The target is a response regulatory domain-containing protein from Pedobacter.

Target sequence: MAKRIFVLEDDQGISEIVEMVLESEGYQVSCFSNVASFNAALSAPPADLYLLDIMLPDGNGLEVRKSLSQNELTSKQPVLVMSAHTNSPEDINWPGPQYFIAKPFDIAELTERIASLIKD

Starting binder sequence: PSRREFILRLLRRYREKLREFKKGADGEESEEDVEEFLAEFREVLTEALEILWAEKEEEAEEAAQ

Here is the predicted structure of the unmutated complex.
């Protein structure tokens, strides 16, 4: 069965590109342009991975990451955050650098990171 | 058309051709041709993503003024 990825990214062009990349790797992708619609779509079963941008029109992806970790539905699922190259080392202290990917990134880096995180 | 629209149109054409390869509708495409196409597509996707992210940051700065 195809692994499911939720993508939270407010730029429709960027989310379309990310969707193309992940679909080419065999993932089933759902894209959301704001925190409200992303949260409204959370249901059982959870996605296999949550890919979040930090800057969103109605919130912050780091706060969404924290919320996902506190929600029993999603707390065991990996979360990958797309960060700006200027993010401080403090941002990567929790939960660790493997859960952040710096923009701009190589799409091979994105797909390898996601595969690693989804893998047990 | 804007640079963003041009880029997205180009990427959609690549996506359509990839779908044709996966269906095998042409039968003349070799595995080497498909791999070469995928390498080109991934390069264009990477470049496109960099461009759109830079534009998003620029737009956010202008809106904040």

The structures and binding effects described here, however plausible, are computed predictions rather than measurements.

## Variant 1

What do Thr46→Gln and Lys56→Arg, both in the binder's second helix, do to binding? Predicted binding becomes stronger, and this variant becomes the working design.

Thr46 only grazes the target, whereas the longer Gln rests against target Asp106 and hydrogen-bonds to the Ile107 backbone. Arg56 keeps the lysine's salt bridges to target Glu9, Asp10 and Asp53, trades contact with Ile14 for Asp11, and comes near the like-charged Lys103. Either change could supply the gain.

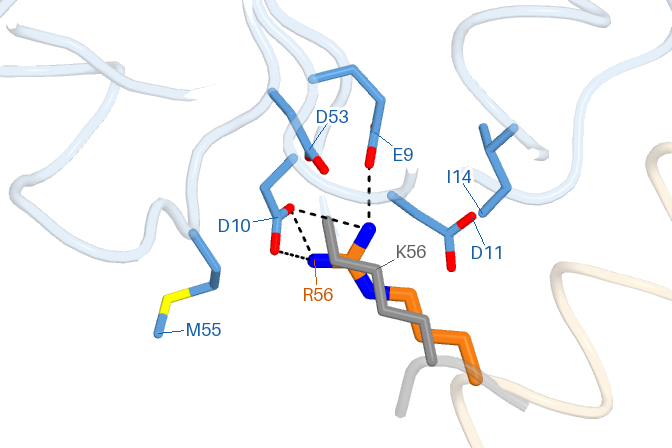
Lys56→Arg near target Glu9, Asp10, Asp11 and Asp53, with the old side chain gray, the new one orange and target residues blue. Throughout, dashed lines are the polar contacts of just the one model drawn; the discussion ignores those that don't recur across predictions.

## Variant 2

Would Arg15→His in the first helix and Ala48→Met in the second improve on the working design? No, the prediction is a large setback.

His15 still touches target Met20, but hydrogen bonds to Glu16 and Glu23 replace the arginine's salt bridges to Glu19 and Glu23. A shorter, mostly neutral side chain probably suits this acidic patch less well. Met48, like the alanine, only brushes target Ile17.

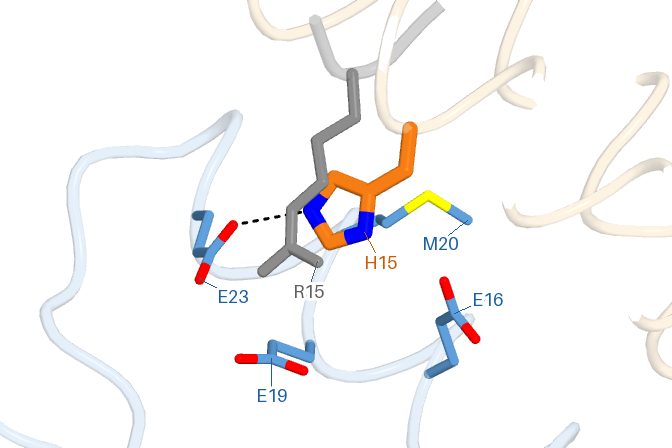
Arg15→His beside target Glu16, Glu19, Met20 and Glu23.

## Variant 3

With Leu38→His in the second helix, does the binder hold the target any differently? Yes, it is predicted to lose much of its hold.

Neither residue makes a lasting target contact, so local contacts do not explain this. Farther away, binder Leu8 leaves target Gly13 and Ile17, and binder Arg12 loses its salt bridge to Glu16, suggesting an indirect effect.

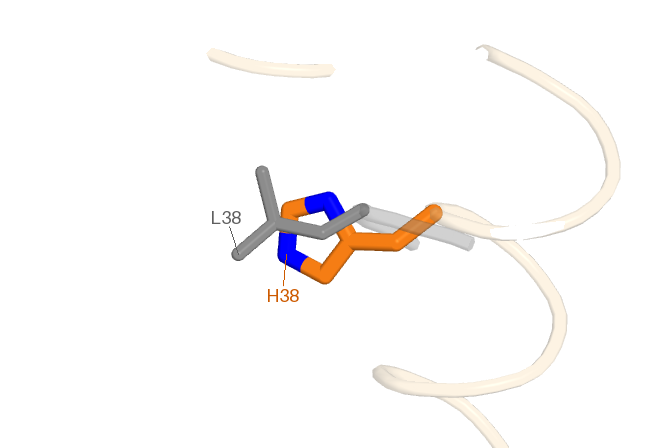
Leu38→His, with no target residue close enough to be drawn.

## Variant 4

Is Lys22→Arg, in the first helix, an improvement or a regression? It is a predicted improvement and joins the working design.

The lysine hardly reaches target Glu23. Arginine lies against target Ser24 and hydrogen-bonds to the backbone of Glu23 and Ser24. The charge is unchanged, so the benefit probably comes from a longer side chain with more hydrogen-bond donors.

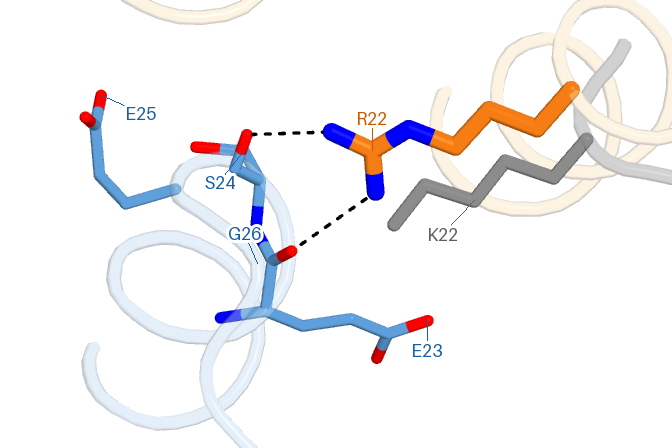
Lys22→Arg beside target Glu23, Ser24, Glu25 and Gly26.

## Variant 5

Before ordering Leu11→Asp, a first-helix variant, should we expect better or worse binding? Predicted binding is far worse.

Leu11 covers target Ile17 and Met20, while Asp only skims Met20. Binder Arg4 and Leu8 also lose their target contacts. A short, charged side chain is probably a poor cover for this hydrophobic surface.

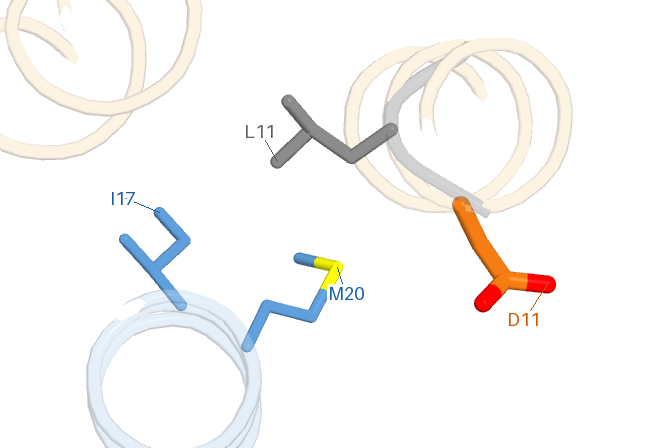
Leu11→Asp opposite target Ile17 and Met20.

## Variant 6

What consequence does Leu45→Ile, in the second helix, have for binding? Computed binding becomes much weaker.

Leu45 sits against target Met20 and Val21. Ile keeps Val21 but exchanges Met20 for Ile107. The two side chains are equally large and similarly hydrophobic, so shape is the likely cause: isoleucine branches nearer the backbone and is less comfortable in a helix.

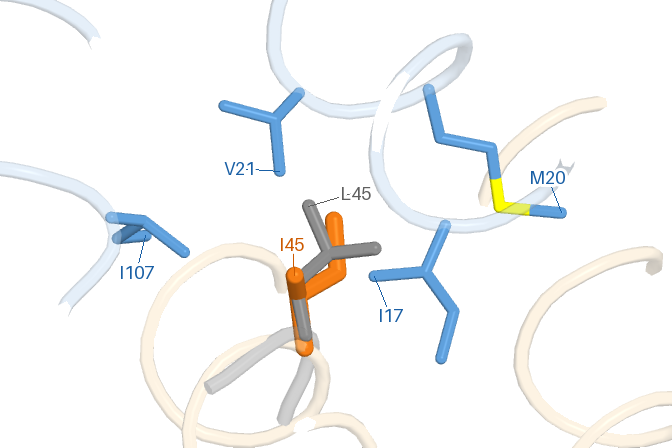
Leu45→Ile among target Ile17, Met20, Val21 and Ile107.

## Variant 7

Would adopting Gln46→Asn and Ala48→Ile, both in the second helix, be a step forward? No, it is a large predicted step back.

Asn46 preserves the hydrogen bond to the target's Ile107 backbone, and Ile48 makes fuller contact with target Ile17. However, binder Leu8 loses Gly13 and Ile17, and binder Arg19 loses its salt bridge to Glu23. Extra bulk at 48 may shift the binder, though neither change is tested alone.

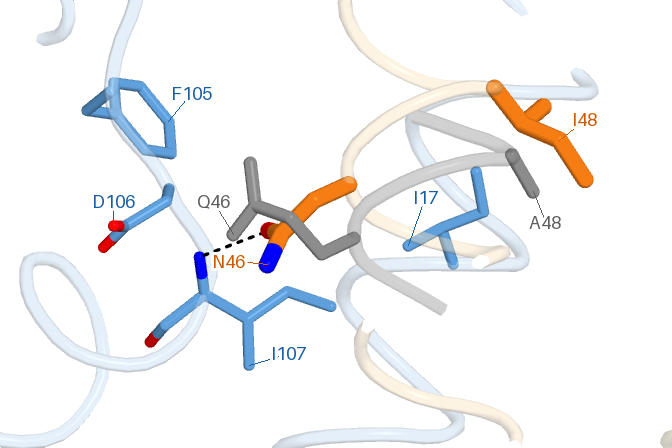
Gln46→Asn and Ala48→Ile near target Ile17, Phe105, Asp106 and Ile107.

## Variant 8

If Leu11→Phe and Arg19→Tyr go into the first helix, does the binder's grip change? Yes, it loosens greatly in the model.

Phe11 keeps target Met20 but loses Ile17, suggesting that a rigid ring fits less well than leucine. Tyr19 gives up the salt bridge to target Glu23 and finds no stable substitute. Both losses may matter.

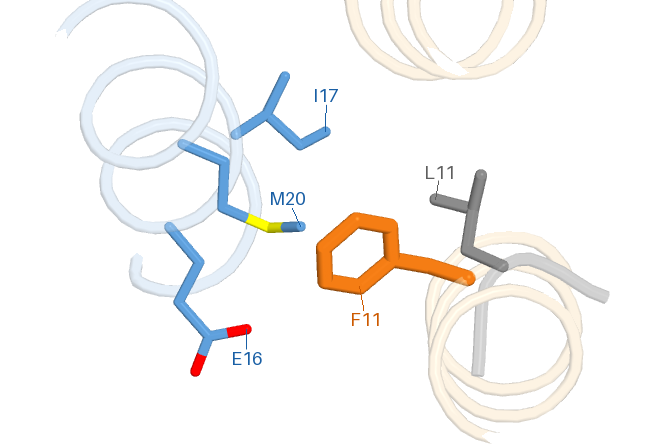
Leu11→Phe near target Glu16, Ile17 and Met20, with the old binder laid onto the new pose.

## Variant 9

Do Leu49→Tyr and Arg56→Asn, in the second helix, amount to an improvement or a regression? They give a predicted improvement, and both enter the working design.

Leu49 touches target Ile17. Tyr instead spreads across Ile14, Pro104 and Phe105 and hydrogen-bonds to the Phe105 backbone, as suits a ring with a polar tip. Asn56 replaces the arginine's current salt bridges to target Glu9 and Asp11 with a hydrogen bond to Asp11. Tyrosine looks the likelier source of the gain, but the pairing leaves that unproven.

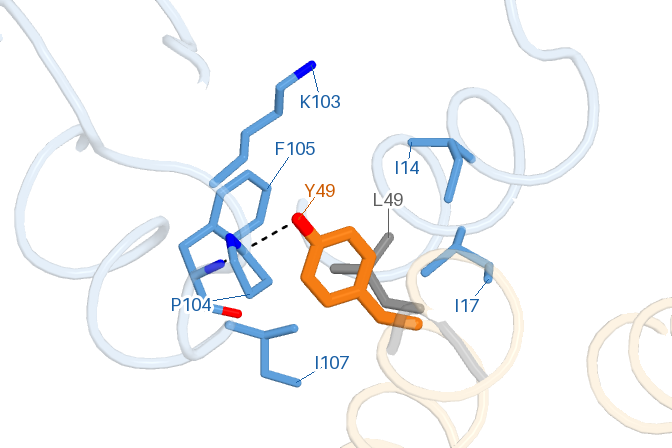
Leu49→Tyr near target Ile14, Ile17, Pro104 and Phe105.

## Variant 10

Would a binder ordered with Arg22→Phe in the first helix and Arg42→His in the second bind better or worse? It is expected to bind far worse.

Phe22 cannot reproduce the hydrogen bonds to the backbone of target Glu23 and Ser24. His42 still hydrogen-bonds to Ser24 but lacks the arginine's salt bridge to Glu25. This end of the target helix appears to favor long, positive hydrogen-bond donors.

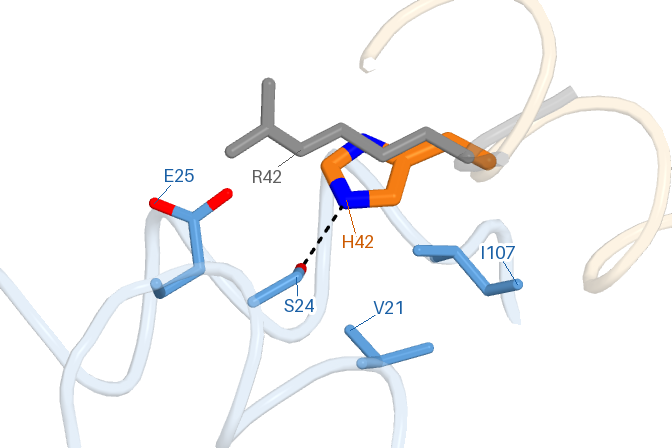
Arg42→His near target Val21, Ser24, Glu25 and Ile107.

## Variant 11

How do Leu8→Glu in the first helix and Leu52→Ile in the second affect binding? Predicted binding weakens sharply.

Glu8 loses the leucine's contact with target Gly13, while Ile52 keeps Gly13 and Ile14. Binder Arg12 and Arg19 also lose their salt bridges. Adding negative charge opposite an acidic target helix is a plausible cause, though Ile52 may contribute.

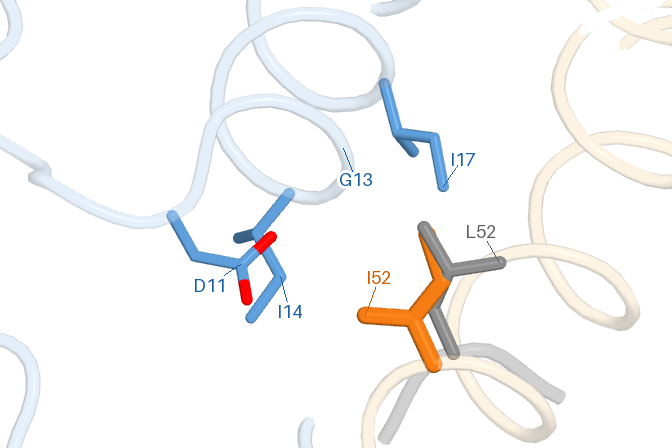
Leu52→Ile near target Asp11, Gly13, Ile14 and Ile17.

## Variant 12

Would swapping in Leu18→Asn and Arg19→Val, neighbors in the first helix, improve the binder? No, the model shows a major setback.

Leu18 rests on target Ser24 and Arg19 pairs with Glu23, but neither replacement stays in touch with the target. Binder Arg22 also loses its hydrogen bond to the Glu23 backbone. The new side chains probably lack the reach, and valine lacks the charge.

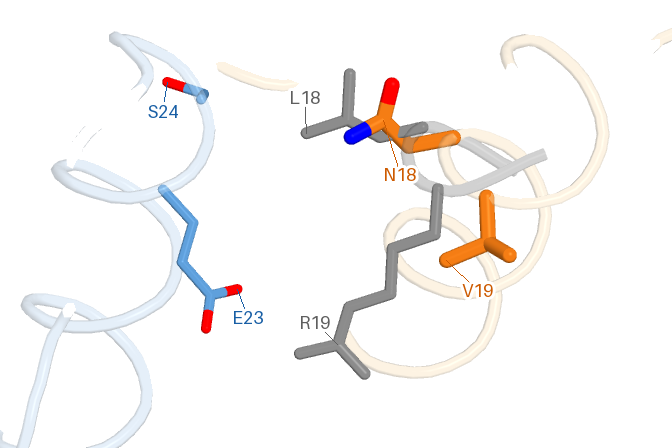
Leu18→Asn and Arg19→Val opposite target Glu23 and Ser24.

## Variant 13

Does Leu38→His alter the hold of the present working design? Not really: predicted binding is about the same, and Leu38 stays.

The leucine just reaches target Ser24, whereas His hydrogen-bonds to Ser24 and Glu25. Meanwhile, binder Arg22 loses its bond to the Glu23 backbone and Arg42 its bond to the Ser24 backbone, so gains and losses may cancel. This change was costly in variant 3, so its effect evidently depends on the surrounding design.

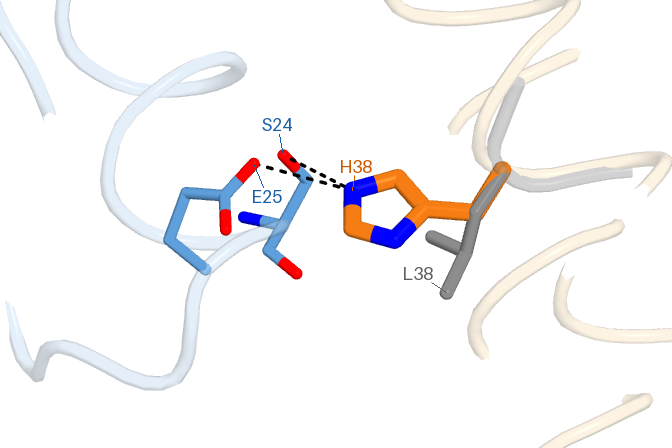
Leu38→His beside target Ser24 and Glu25.

## Variant 14

Is pairing Leu11→Gln in the first helix with Gln46→Lys in the second an improvement or a regression? It is a severe predicted regression.

The changes replace the leucine covering target Ile17 and Met20 and the glutamine bonded to the Ile107 backbone. The model cannot place this binder reliably, so its new contacts are unknown. A cost from polar Gln11 would fit the aspartate result, but Lys46 could also be responsible.

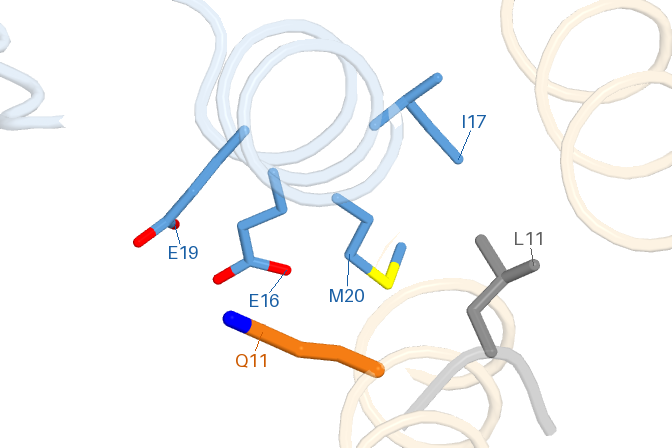
Leu11→Gln near target Glu16, Ile17, Glu19 and Met20.

## Variant 15

If we order Arg12→Asn in the first helix with Leu52→Asn in the second, should binding rise or fall? It is predicted to fall steeply.

Arg12 lies along target Glu16 and Met20 and forms a salt bridge with Glu16, while Asn scarcely reaches Met20. Asn52 shifts from target Gly13 and Ile14 to Ile14 and Ile17, putting a polar amide against hydrocarbon. Either mismatch could explain the drop.

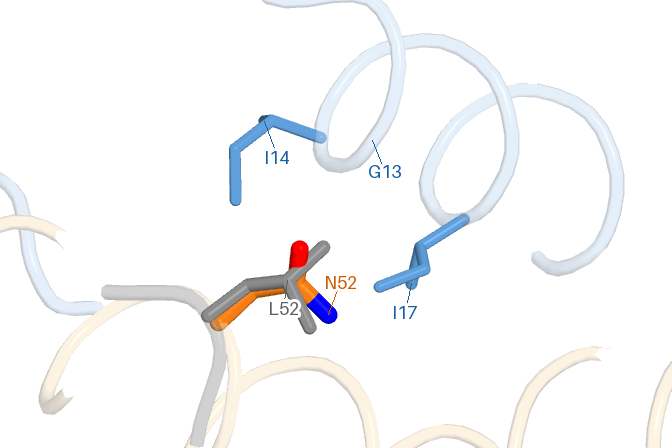
Leu52→Asn opposite target Gly13, Ile14 and Ile17.

## Variant 16

What happens to binding with Leu8→Arg in the first helix and Leu38→Ser in the second? It becomes much weaker in the prediction.

Arg8 leaves target Gly13 to touch Gln12 and form a salt bridge with Glu16. Ser38 has no lasting contact, and binder Arg42 loses its bond to the target's Ser24 backbone. Variants with either charge at position 8 fare poorly, hinting that leucine's fit matters, although each carries a second change.

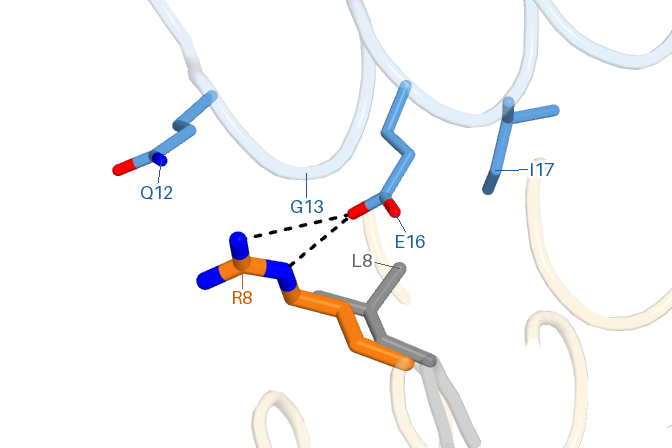
Leu8→Arg near target Gln12, Gly13, Glu16 and Ile17.

## Variant 17

Would Leu18→Glu in the first helix and Tyr49→Glu in the second make a better binder? No, they bring a large predicted setback.

Glu18 still touches target Ser24. Glu49 keeps Pro104, Phe105 and the backbone hydrogen bond, exchanging Ile14 for Ile17. With contacts so similar, charge is the likely problem: one carboxylate sits near the target's acidic residues and the other against a hydrophobic patch.

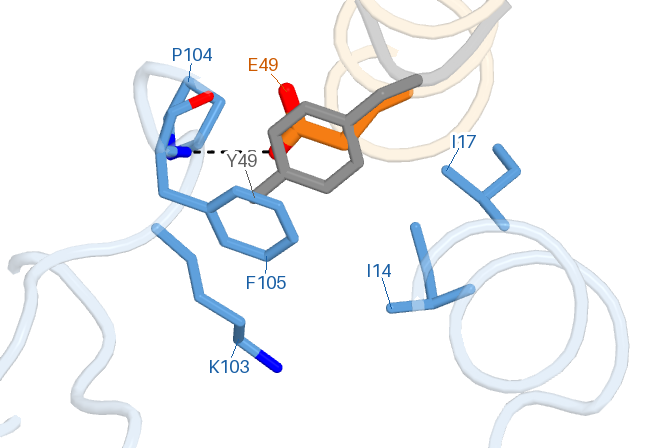
Tyr49→Glu among target Ile14, Ile17, Pro104 and Phe105.

## Variant 18

With Arg12→Lys in the first helix and Leu52→Phe in the second, does the binder hold on differently? Not appreciably in the model, so the working design stays.

Lys12 preserves the salt bridge to target Glu16. Phe52 keeps Gly13 and Ile14 and adds Ile17, while binder Leu11 loses Ile17. Retaining the positive charge and the hydrophobic cover seems sufficient here.

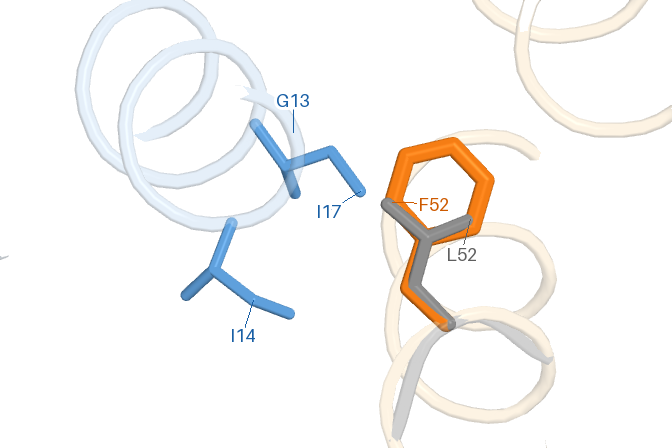
Leu52→Phe opposite target Gly13, Ile14 and Ile17.

## Variant 19

Are Arg15→Tyr and Arg19→Asn, in the first helix, an improvement or a regression? Together they are a large predicted regression.

Tyr15 touches target Met20, Glu23 and Ser24 and hydrogen-bonds to the Ser24 backbone, but the salt bridges to Glu19 and Glu23 disappear. Asn19 loses Glu23 as well, and binder Leu11 leaves Met20. Neutral contacts apparently do not make up for the missing charges.

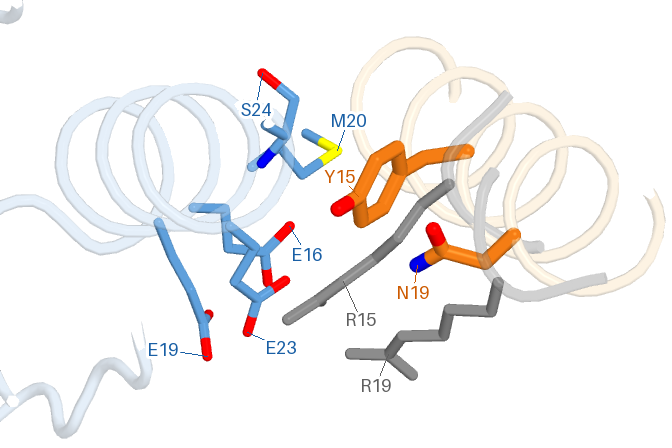
Arg15→Tyr and Arg19→Asn near target Glu19, Met20, Glu23 and Ser24.

## What the target favors

The best design is variant 9, carrying Lys22→Arg, Thr46→Gln, Leu49→Tyr and Lys56→Asn (by way of Arg). It is predicted to bind far better than the starting binder, with a confidently modelled interface.

Final binder sequence: PSRREFILRLLRRYREKLREFRKGADGEESEEDVEEFLAEFREVLQEAYEILWAENEEEAEEAAQ

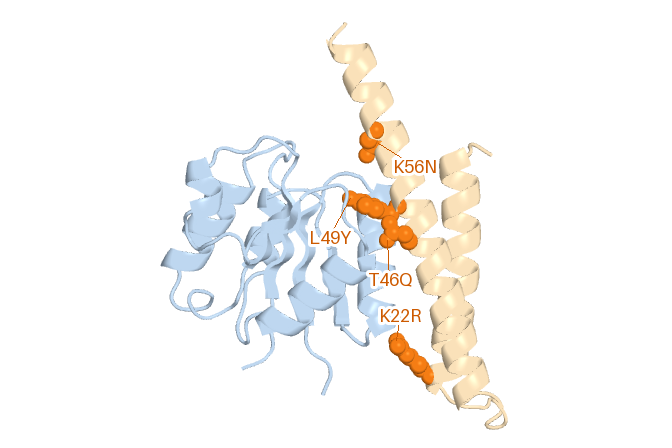
The whole final complex, with the target pale blue, the binder pale orange and side chains that differ from the start shown as orange spheres.

The predictions favor well-fitted hydrophobic side chains over target Gly13, Ile14, Ile17, Met20 and Val21. Binder Leu11 and Leu45 have the clearest support, since single changes at each are costly. Leu8, Leu18 and Phe41 extend this surface, and position 52 appears to accept Leu or Phe. Along the target loop leading into Ile107, the favored design uses Tyr49 and Gln46 for backbone hydrogen bonds, with Trp53 against Lys103 and Pro104.

Around that core, the predictions favor long, positive side chains: binder Arg4 for target Asp11, Arg or Lys at 12 for Glu16, Arg15 and Arg19 for Glu19 and Glu23, and Arg42 for Glu25. Binder Arg22 suits the backbone of target Glu23 and Ser24, while neutral Asn suffices at 56 alongside Tyr49.

Although much of the evidence comes from paired changes, the predictions argue against acidic or small polar residues on the binder's hydrophobic face, isoleucine at 45, extra bulk at 48, and removing the positive charges that face the target's glutamates.